The target is a STAS domain-containing protein from Betaproteobacteria, with the sequence: MRREGERAVVSGSVTLSNARALLEEGREQLKAGVRTIDLGEVTELDSSLLAVLLAWQREARAANVALVVERLPQGLETIARLYGVEALLSGSPAQH

The starting design is a 66-residue minibinder with two helices: MIKEDRAWDTLGKMTDGLFDLAEELFKAIDKSGGSEEEKEKKREAVEIVIQKLFLQAIPIFHKLLQ

Backbone model:
Amino acid sequence: MRREGERAVVSGSVTLSNARALLEEGREQLKAGVRTIDLGEVTELDSSLLAVLLAWQREARAANVALVVERLPQGLETIARLYGVEALLSGSPAQH
Amino acid sequence: MIKEDRAWDTLGKMTDGLFDLAEELFKAIDKSGGSEEEKEKKREAVEIVIQKLFLQAIPIFHKLLQ
Repeated sequence: MRREGERAVVSGSVTLSNARALLEEGREQLKAGVRTIDLGEVTELDSSLLAVLLAWQREARAANVALVVERLPQGLETIARLYGVEALLSGSPAQH
Repeated sequence: MIKEDRAWDTLGKMTDGLFDLAEELFKAIDKSGGSEEEKEKKREAVEIVIQKLFLQAIPIFHKLLQ
């Protein structure tokens, strides 16, 4: 991913083959002060990206920081809505 | 009502386990005999199975947060 201050831009393909490496990279970026993940340059994805995003939100929650997800791909937004986790991906407080 | 920390921890353990499983399956495919075309078909099958497992785990996580 590419860093732009407190914003990290994920680009290209996010699939099972590279998802763990991306997850670990994002953990390091969160520790380094990143607070926004931009997915607008992602060109290929599968459910691995959903798992990565939730794991990043888990890390942010453990550190008491808000992690904002921008430009969530439509296909992933649809899956997240179906499973009721859309708010968790965006970093917004969960509804009651 | 369950504690959010426990639900988040469970998700992390499931995610780590699925990535570990995928890595072991890819290693076994890499070491197997056969053509690169056959190996690639097996890798695609692993990707489909692991992705389905991720999608099945997510509803469990959602229920833990409720």

The site is mostly helical. Its hydrophobic surface runs from target L16 and L23, past A51 and L54, to Y83, V85 and L88. The target also offers arginines (R20, R58 and R61) and a polar patch at D46 and S47.

All structures and outcomes here are computed predictions that have not been tested by experiment. Every mutation is in the binder. Each mutant is made from and compared with the best design so far, and its mutations carry forward only if it does better.

## Mutant 1

Problem: Would the P59S mutant bind the target better or worse than the starting design?

Solution: Far better, by prediction, so P59S is kept. In the binder's second helix, both proline and serine rest against target Y83. Proline lacks the backbone NH needed for helical hydrogen bonding, so the gain probably reflects a more regular helix.

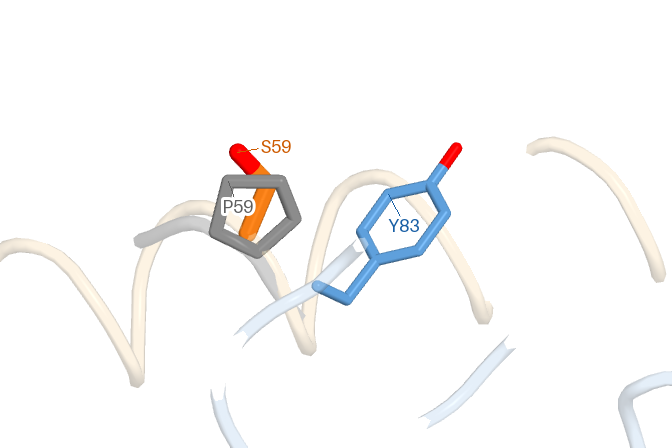
P59S beside target Y83, with the old side chain in gray, the new one in orange and the target in blue. Only one of the repeated predictions is pictured each time, with dashes for its possible hydrogen bonds; only those that persist from model to model count as bonds in the text.

## Mutant 2

Problem: Consider W8S with F19Y. Does the pair raise, lower or preserve binding?

Solution: It sharply lowers predicted binding. In the binder's first helix, W8 lies against target L54, Q57, R58, R61 and L88, while binder F19 covers target L16, A19, R20 and L23. Serine removes one aromatic side chain and tyrosine makes the other more polar. The mutant cannot be placed reliably on the target, and either mutation could be responsible.

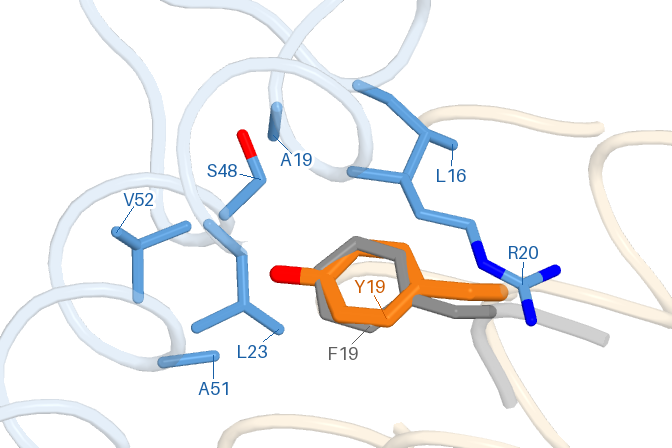
F19Y among target L16, A19, R20 and L23.

## Mutant 3

Problem: What is the likely effect of F54W?

Solution: A large predicted loss in binding. Binder F54 fits against target L16, S48 and A51. Tryptophan keeps only the A51 contact, and binder Q51 loses its backbone hydrogen bond to target S47. The larger ring may be too bulky for this space.

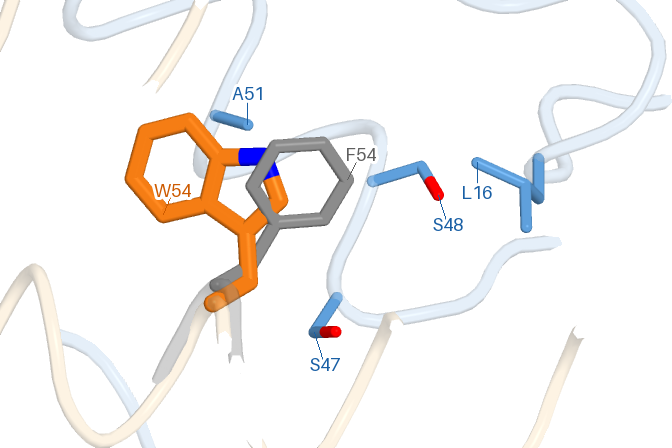
F54W with target L16, S47, S48 and A51.

## Mutant 4

Problem: Suppose L11Y and Q51H are swapped in. Is that an upgrade for binding?

Solution: No, a predicted downgrade. Binder Y11 keeps leucine's contact with target L54, adding A55 and a hydrogen bond to the A51 backbone, but binder W8 loses target L54. At binder position 51, histidine trades glutamine's hydrogen bond to target D46 for one to S47. Either rearrangement could carry the cost.

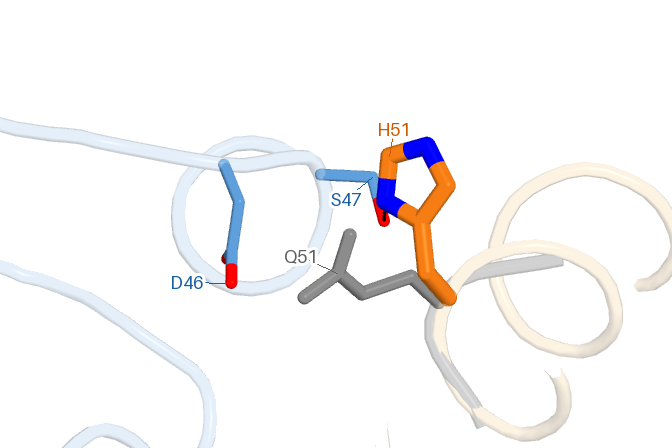
Q51H beside target D46 and S47.

## Mutant 5

Problem: Sort D20N with S59P into one of three bins: stronger binder, weaker binder or no change.

Solution: A much weaker binder, as modelled. Binder D20's salt bridge to target R20 becomes a hydrogen bond, and binder L55 loses touch with target Y83. Since S59P reverses the first mutant's gain, the returning proline is the likely culprit.

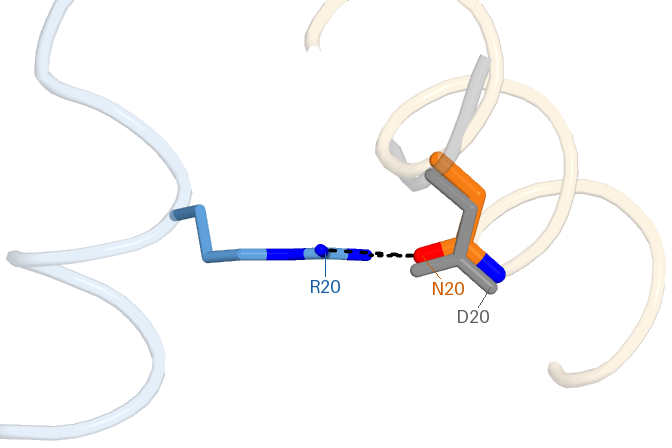
D20N facing target R20.

## Mutant 6

Problem: Would G34V with H62R bind better or worse than the best design so far?

Solution: Neither; predicted binding is about the same, and the pair is not kept. Binder position 34 is in a loop with no lasting target contact. Binder R62 still sits against target G84 but lacks histidine's hydrogen bond to that backbone, suggesting that the bond is dispensable.

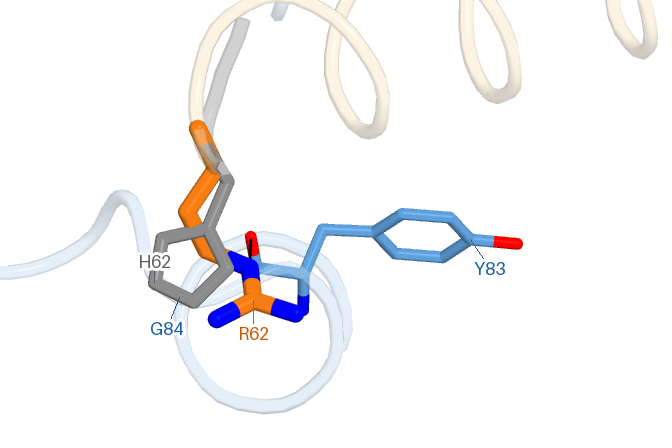
H62R near target Y83 and G84.

## Mutant 7

Problem: Consider W8Q with H62I. Does binding rise, fall or hold?

Solution: It is predicted to fall steeply, and no trustworthy arrangement of the complex emerges. Glutamine lacks the broad ring that spans target L54 to R61, and isoleucine's side chain cannot hydrogen-bond to target G84. Losing binder W8 is the stronger suspect, though it is not isolated here.

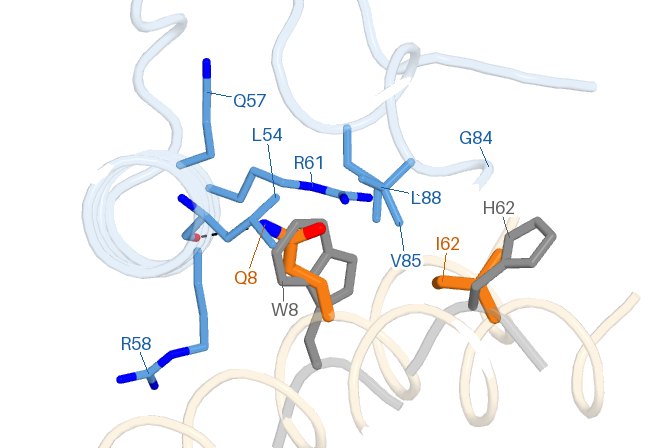
W8Q and H62I with target L54, Q57, R58, R61, G84 and L88.

## Mutant 8

Problem: What is the likely effect of D20N with S59R?

Solution: No real change in predicted binding, so neither is kept. Binder N20 again replaces the salt bridge to target R20 with a hydrogen bond, while binder R59 meets target Y83 as serine does. This supports proline as the trouble in mutant 5.

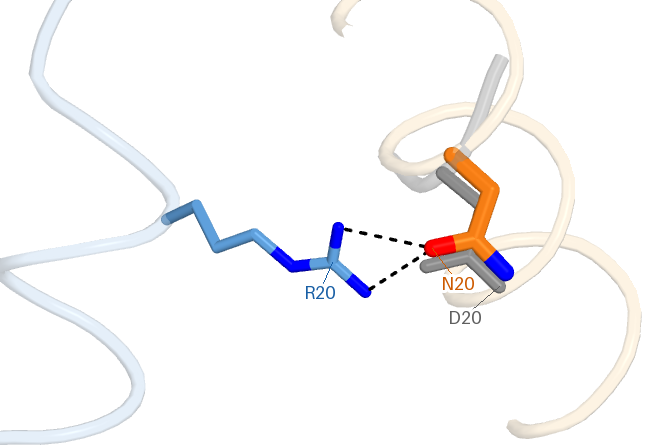
D20N next to target R20.

## Mutant 9

Problem: Suppose L11Q and F19Y go in together. Would that be an upgrade?

Solution: No, a large predicted downgrade. Binder position 11 exchanges hydrophobic contact with target L54 for a hydrogen bond to target R58, and binder Y19 no longer reaches target L23. Both mutations bring polar groups to an oily surface, which plausibly explains the loss.

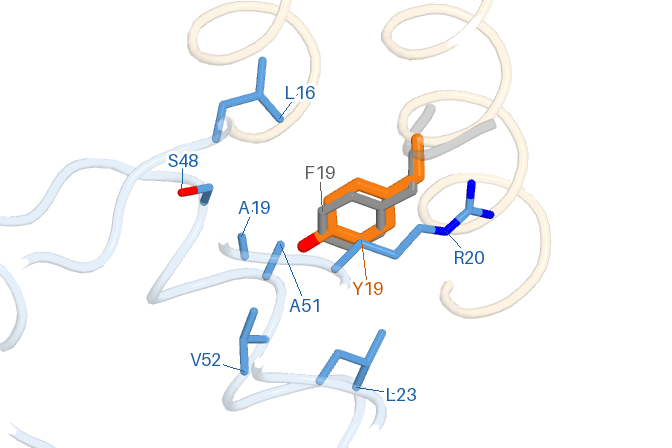
F19Y against target L16, A19, R20, L23 and V52.

## Mutant 10

Problem: Which bin fits F19Q with H62N: stronger, weaker or unchanged?

Solution: Much weaker, by prediction. Binder Q19 keeps target R20 but gives up L16, A19 and L23. Binder N62 stays against target G84, shifting its hydrogen bond to the target's Y83 backbone. The lost hydrophobic cover looks the likelier cause, although the two effects are not separated.

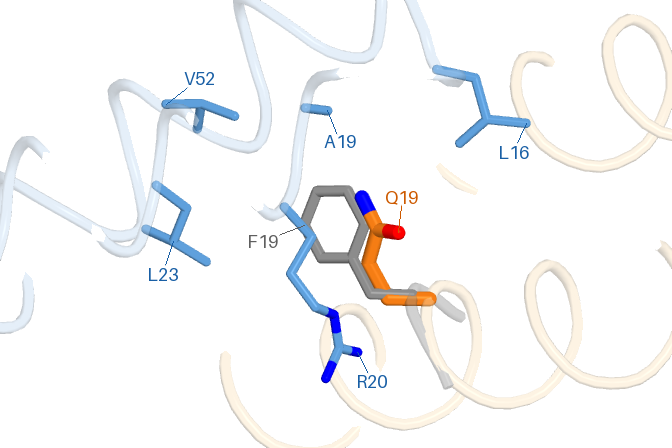
F19Q with target L16, A19, R20, L23 and V52.

## Mutant 11

Problem: Would Q51H alone bind better or worse than the best design so far?

Solution: Far worse, as computed. Binder H51 hydrogen-bonds to target D46 and S47, but the backbone hydrogen bond to S47 seen with glutamine is gone. The contacts hardly explain so large a drop; perhaps the rigid ring fits this patch poorly.

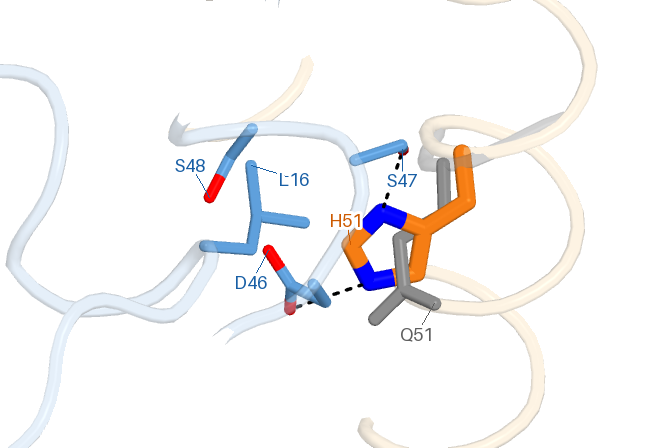
Q51H among target L16, D46, S47 and S48.

## Mutant 12

Problem: Consider W8Q with Q51K. Does the pair raise, lower or preserve binding?

Solution: It greatly lowers modelled binding. Of tryptophan's partners, binder Q8 retains only target L88, and binder L11 comes away from target L54. Binder K51 replaces the hydrogen bond to target D46 with a salt bridge, but any benefit seems outweighed by the lost packing.

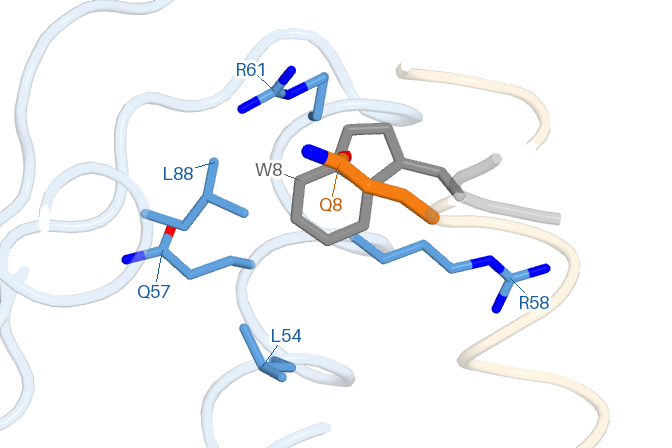
W8Q with target L54, Q57, R58, R61 and L88.

## Mutant 13

Problem: What is the likely effect of Q51N with H62K?

Solution: A predicted gain in binding, and both mutations carry forward. Binder N51 keeps glutamine's contacts with target D46 and S47 and adds hydrogen bonds to the side chain and backbone of S47. Binder K62 engages target G84 just as histidine does. The shorter amide may suit the polar patch better, but neither mutation is tested alone.

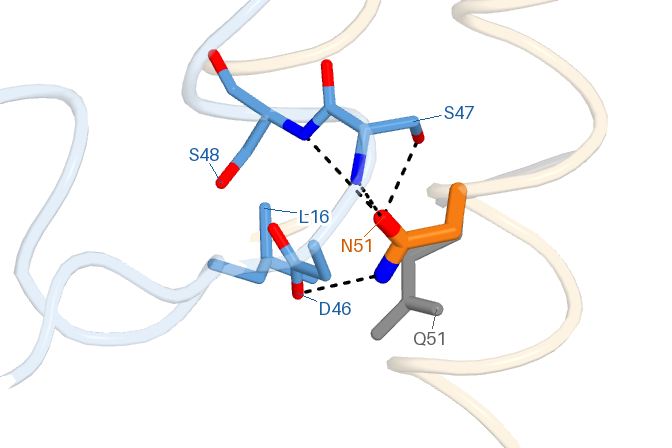
Q51N beside target L16, D46, S47 and S48.

## Mutant 14

Problem: Suppose L65F is swapped in. Is that an upgrade?

Solution: No, a predicted downgrade. Near the binder's C-terminus, L65 only grazes target L88, whereas phenylalanine settles against it. The fuller contact does not account for the loss, a reminder that more packing need not help.

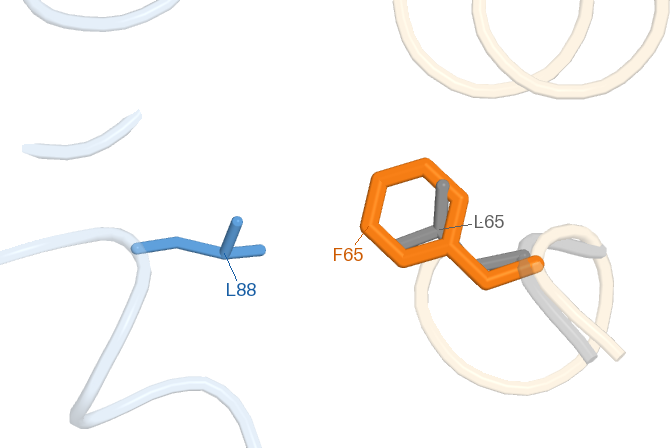
L65F beside target L88.

## Mutant 15

Problem: Sort I50V with K62R: stronger binder, weaker binder or no change?

Solution: No real change is predicted, so binder I50 and K62 stay. Valine, though smaller than isoleucine, still reaches target L16. Arginine preserves lysine's charge and its hydrogen bond to the backbone of target G84.

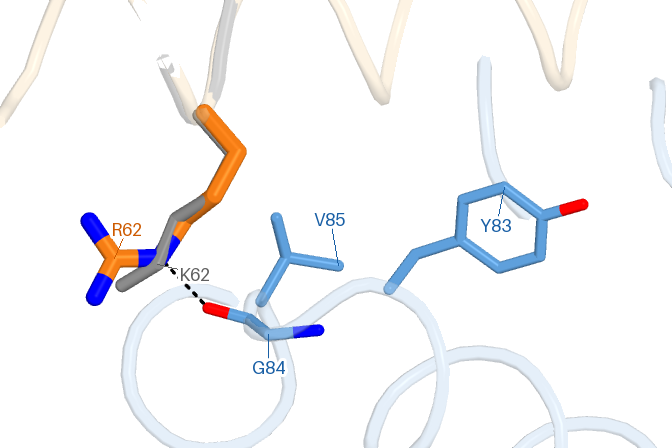
K62R near target Y83, G84 and V85.

## Mutant 16

Problem: Would R6K with S59K bind better or worse than the best design so far?

Solution: Neither; it is expected to bind about equally and is not kept. Binder position 6 has no consistent target partner with either residue. Binder K59 leans on target Y83 as serine and arginine do, suggesting that avoiding proline matters more here than size or charge.

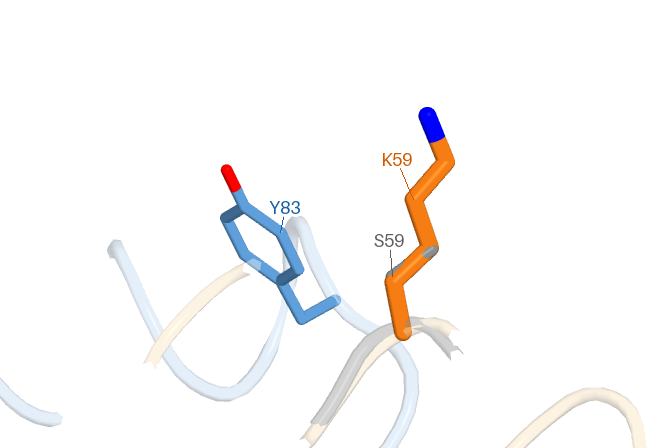
S59K next to target Y83.

## Mutant 17

Problem: Consider W8K. Does it raise, lower or preserve binding?

Solution: It lowers predicted binding severely, leaving the binder's placement uncertain. This single mutation isolates the importance of binder W8. Lysine presumably cannot replace the flat ring against target L54 and L88, and its positive charge may be repelled by target R58 and R61.

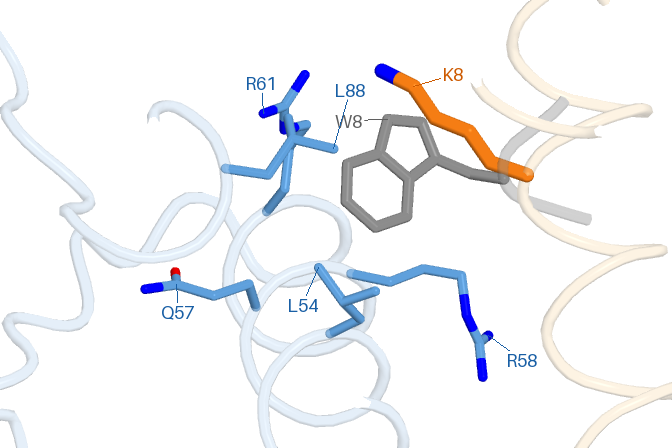
W8K among target L54, Q57, R58, R61 and L88.

## Mutant 18

Problem: What is the likely effect of M1S with F26D?

Solution: A gain in computed binding, so both are kept. Binder S1 just brushes target R61, where methionine has no stable contact. Binder positions 26 and 54 both lose contact with target L16, and binder E47 comes close to the like-charged target D46. These contacts do not explain the gain, and neither mutation can be credited alone.

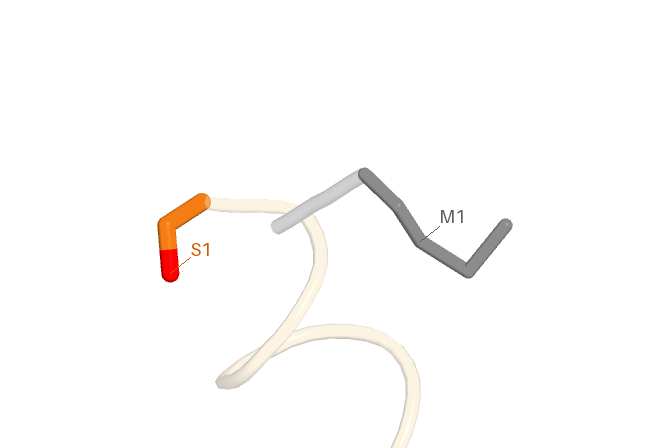
M1S, with the old binder overlaid on the new pose and no target residue near enough to draw.

## Mutant 19

Problem: Suppose E4W and D9W are swapped in. Would that be an upgrade?

Solution: No, the prediction is a downgrade. Binder E4 and D9 form salt bridges with target R61 and R58, respectively. Binder W4 instead lies against target R61 and P93, while binder W9 scarcely reaches target R58. The rings apparently do not make up for the lost charge pairing.

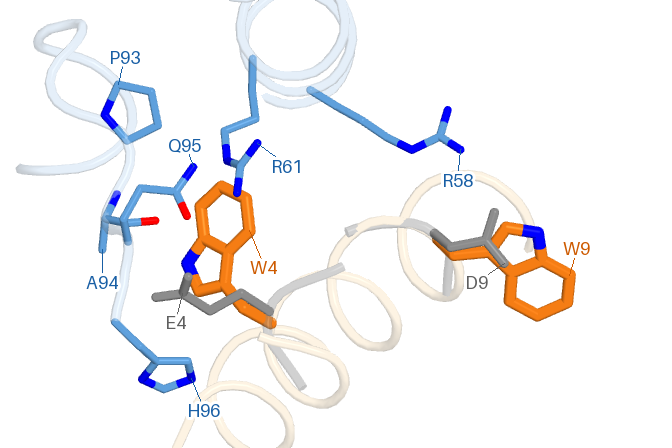
E4W and D9W with target R58, R61 and P93 through H96.

## What the target wants

The best design overall is mutant 18, which carries M1S, F26D, Q51N, P59S and H62K and is predicted to bind far better than the starting design.

Its sequence is: SIKEDRAWDTLGKMTDGLFDLAEELDKAIDKSGGSEEEKEKKREAVEIVINKLFLQAISIFKKLLQ

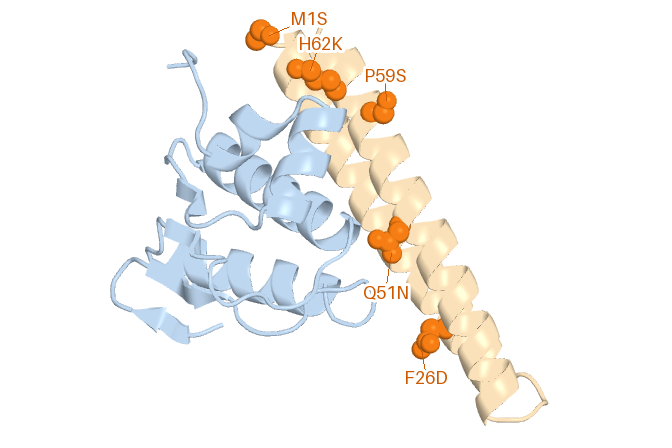
The final complex, with the target in pale blue, the binder in pale orange and side chains that differ from the start as orange spheres.

The predictions favor three aromatic anchors on the binder: tryptophan at 8 against target L54, R58, R61 and L88, phenylalanine at 19 over target L16, A19 and L23, and phenylalanine at 54 against target S48 and A51. The case for binder F19, as for the nearby L11, rests on paired mutations only. Around this core, they favor an amide at binder position 51 for target D46 and S47, with asparagine in the best design, and acidic residues at binder positions 4 and 9 facing the target's arginines.

Binder position 59 accepts serine, arginine or lysine, and position 62 accepts histidine, lysine or arginine. The predictions argue against giving the binder proline at 59, histidine at 51, a small or polar replacement at 8, more polar residues at 11 and 19, or extra bulk at 54 and 65.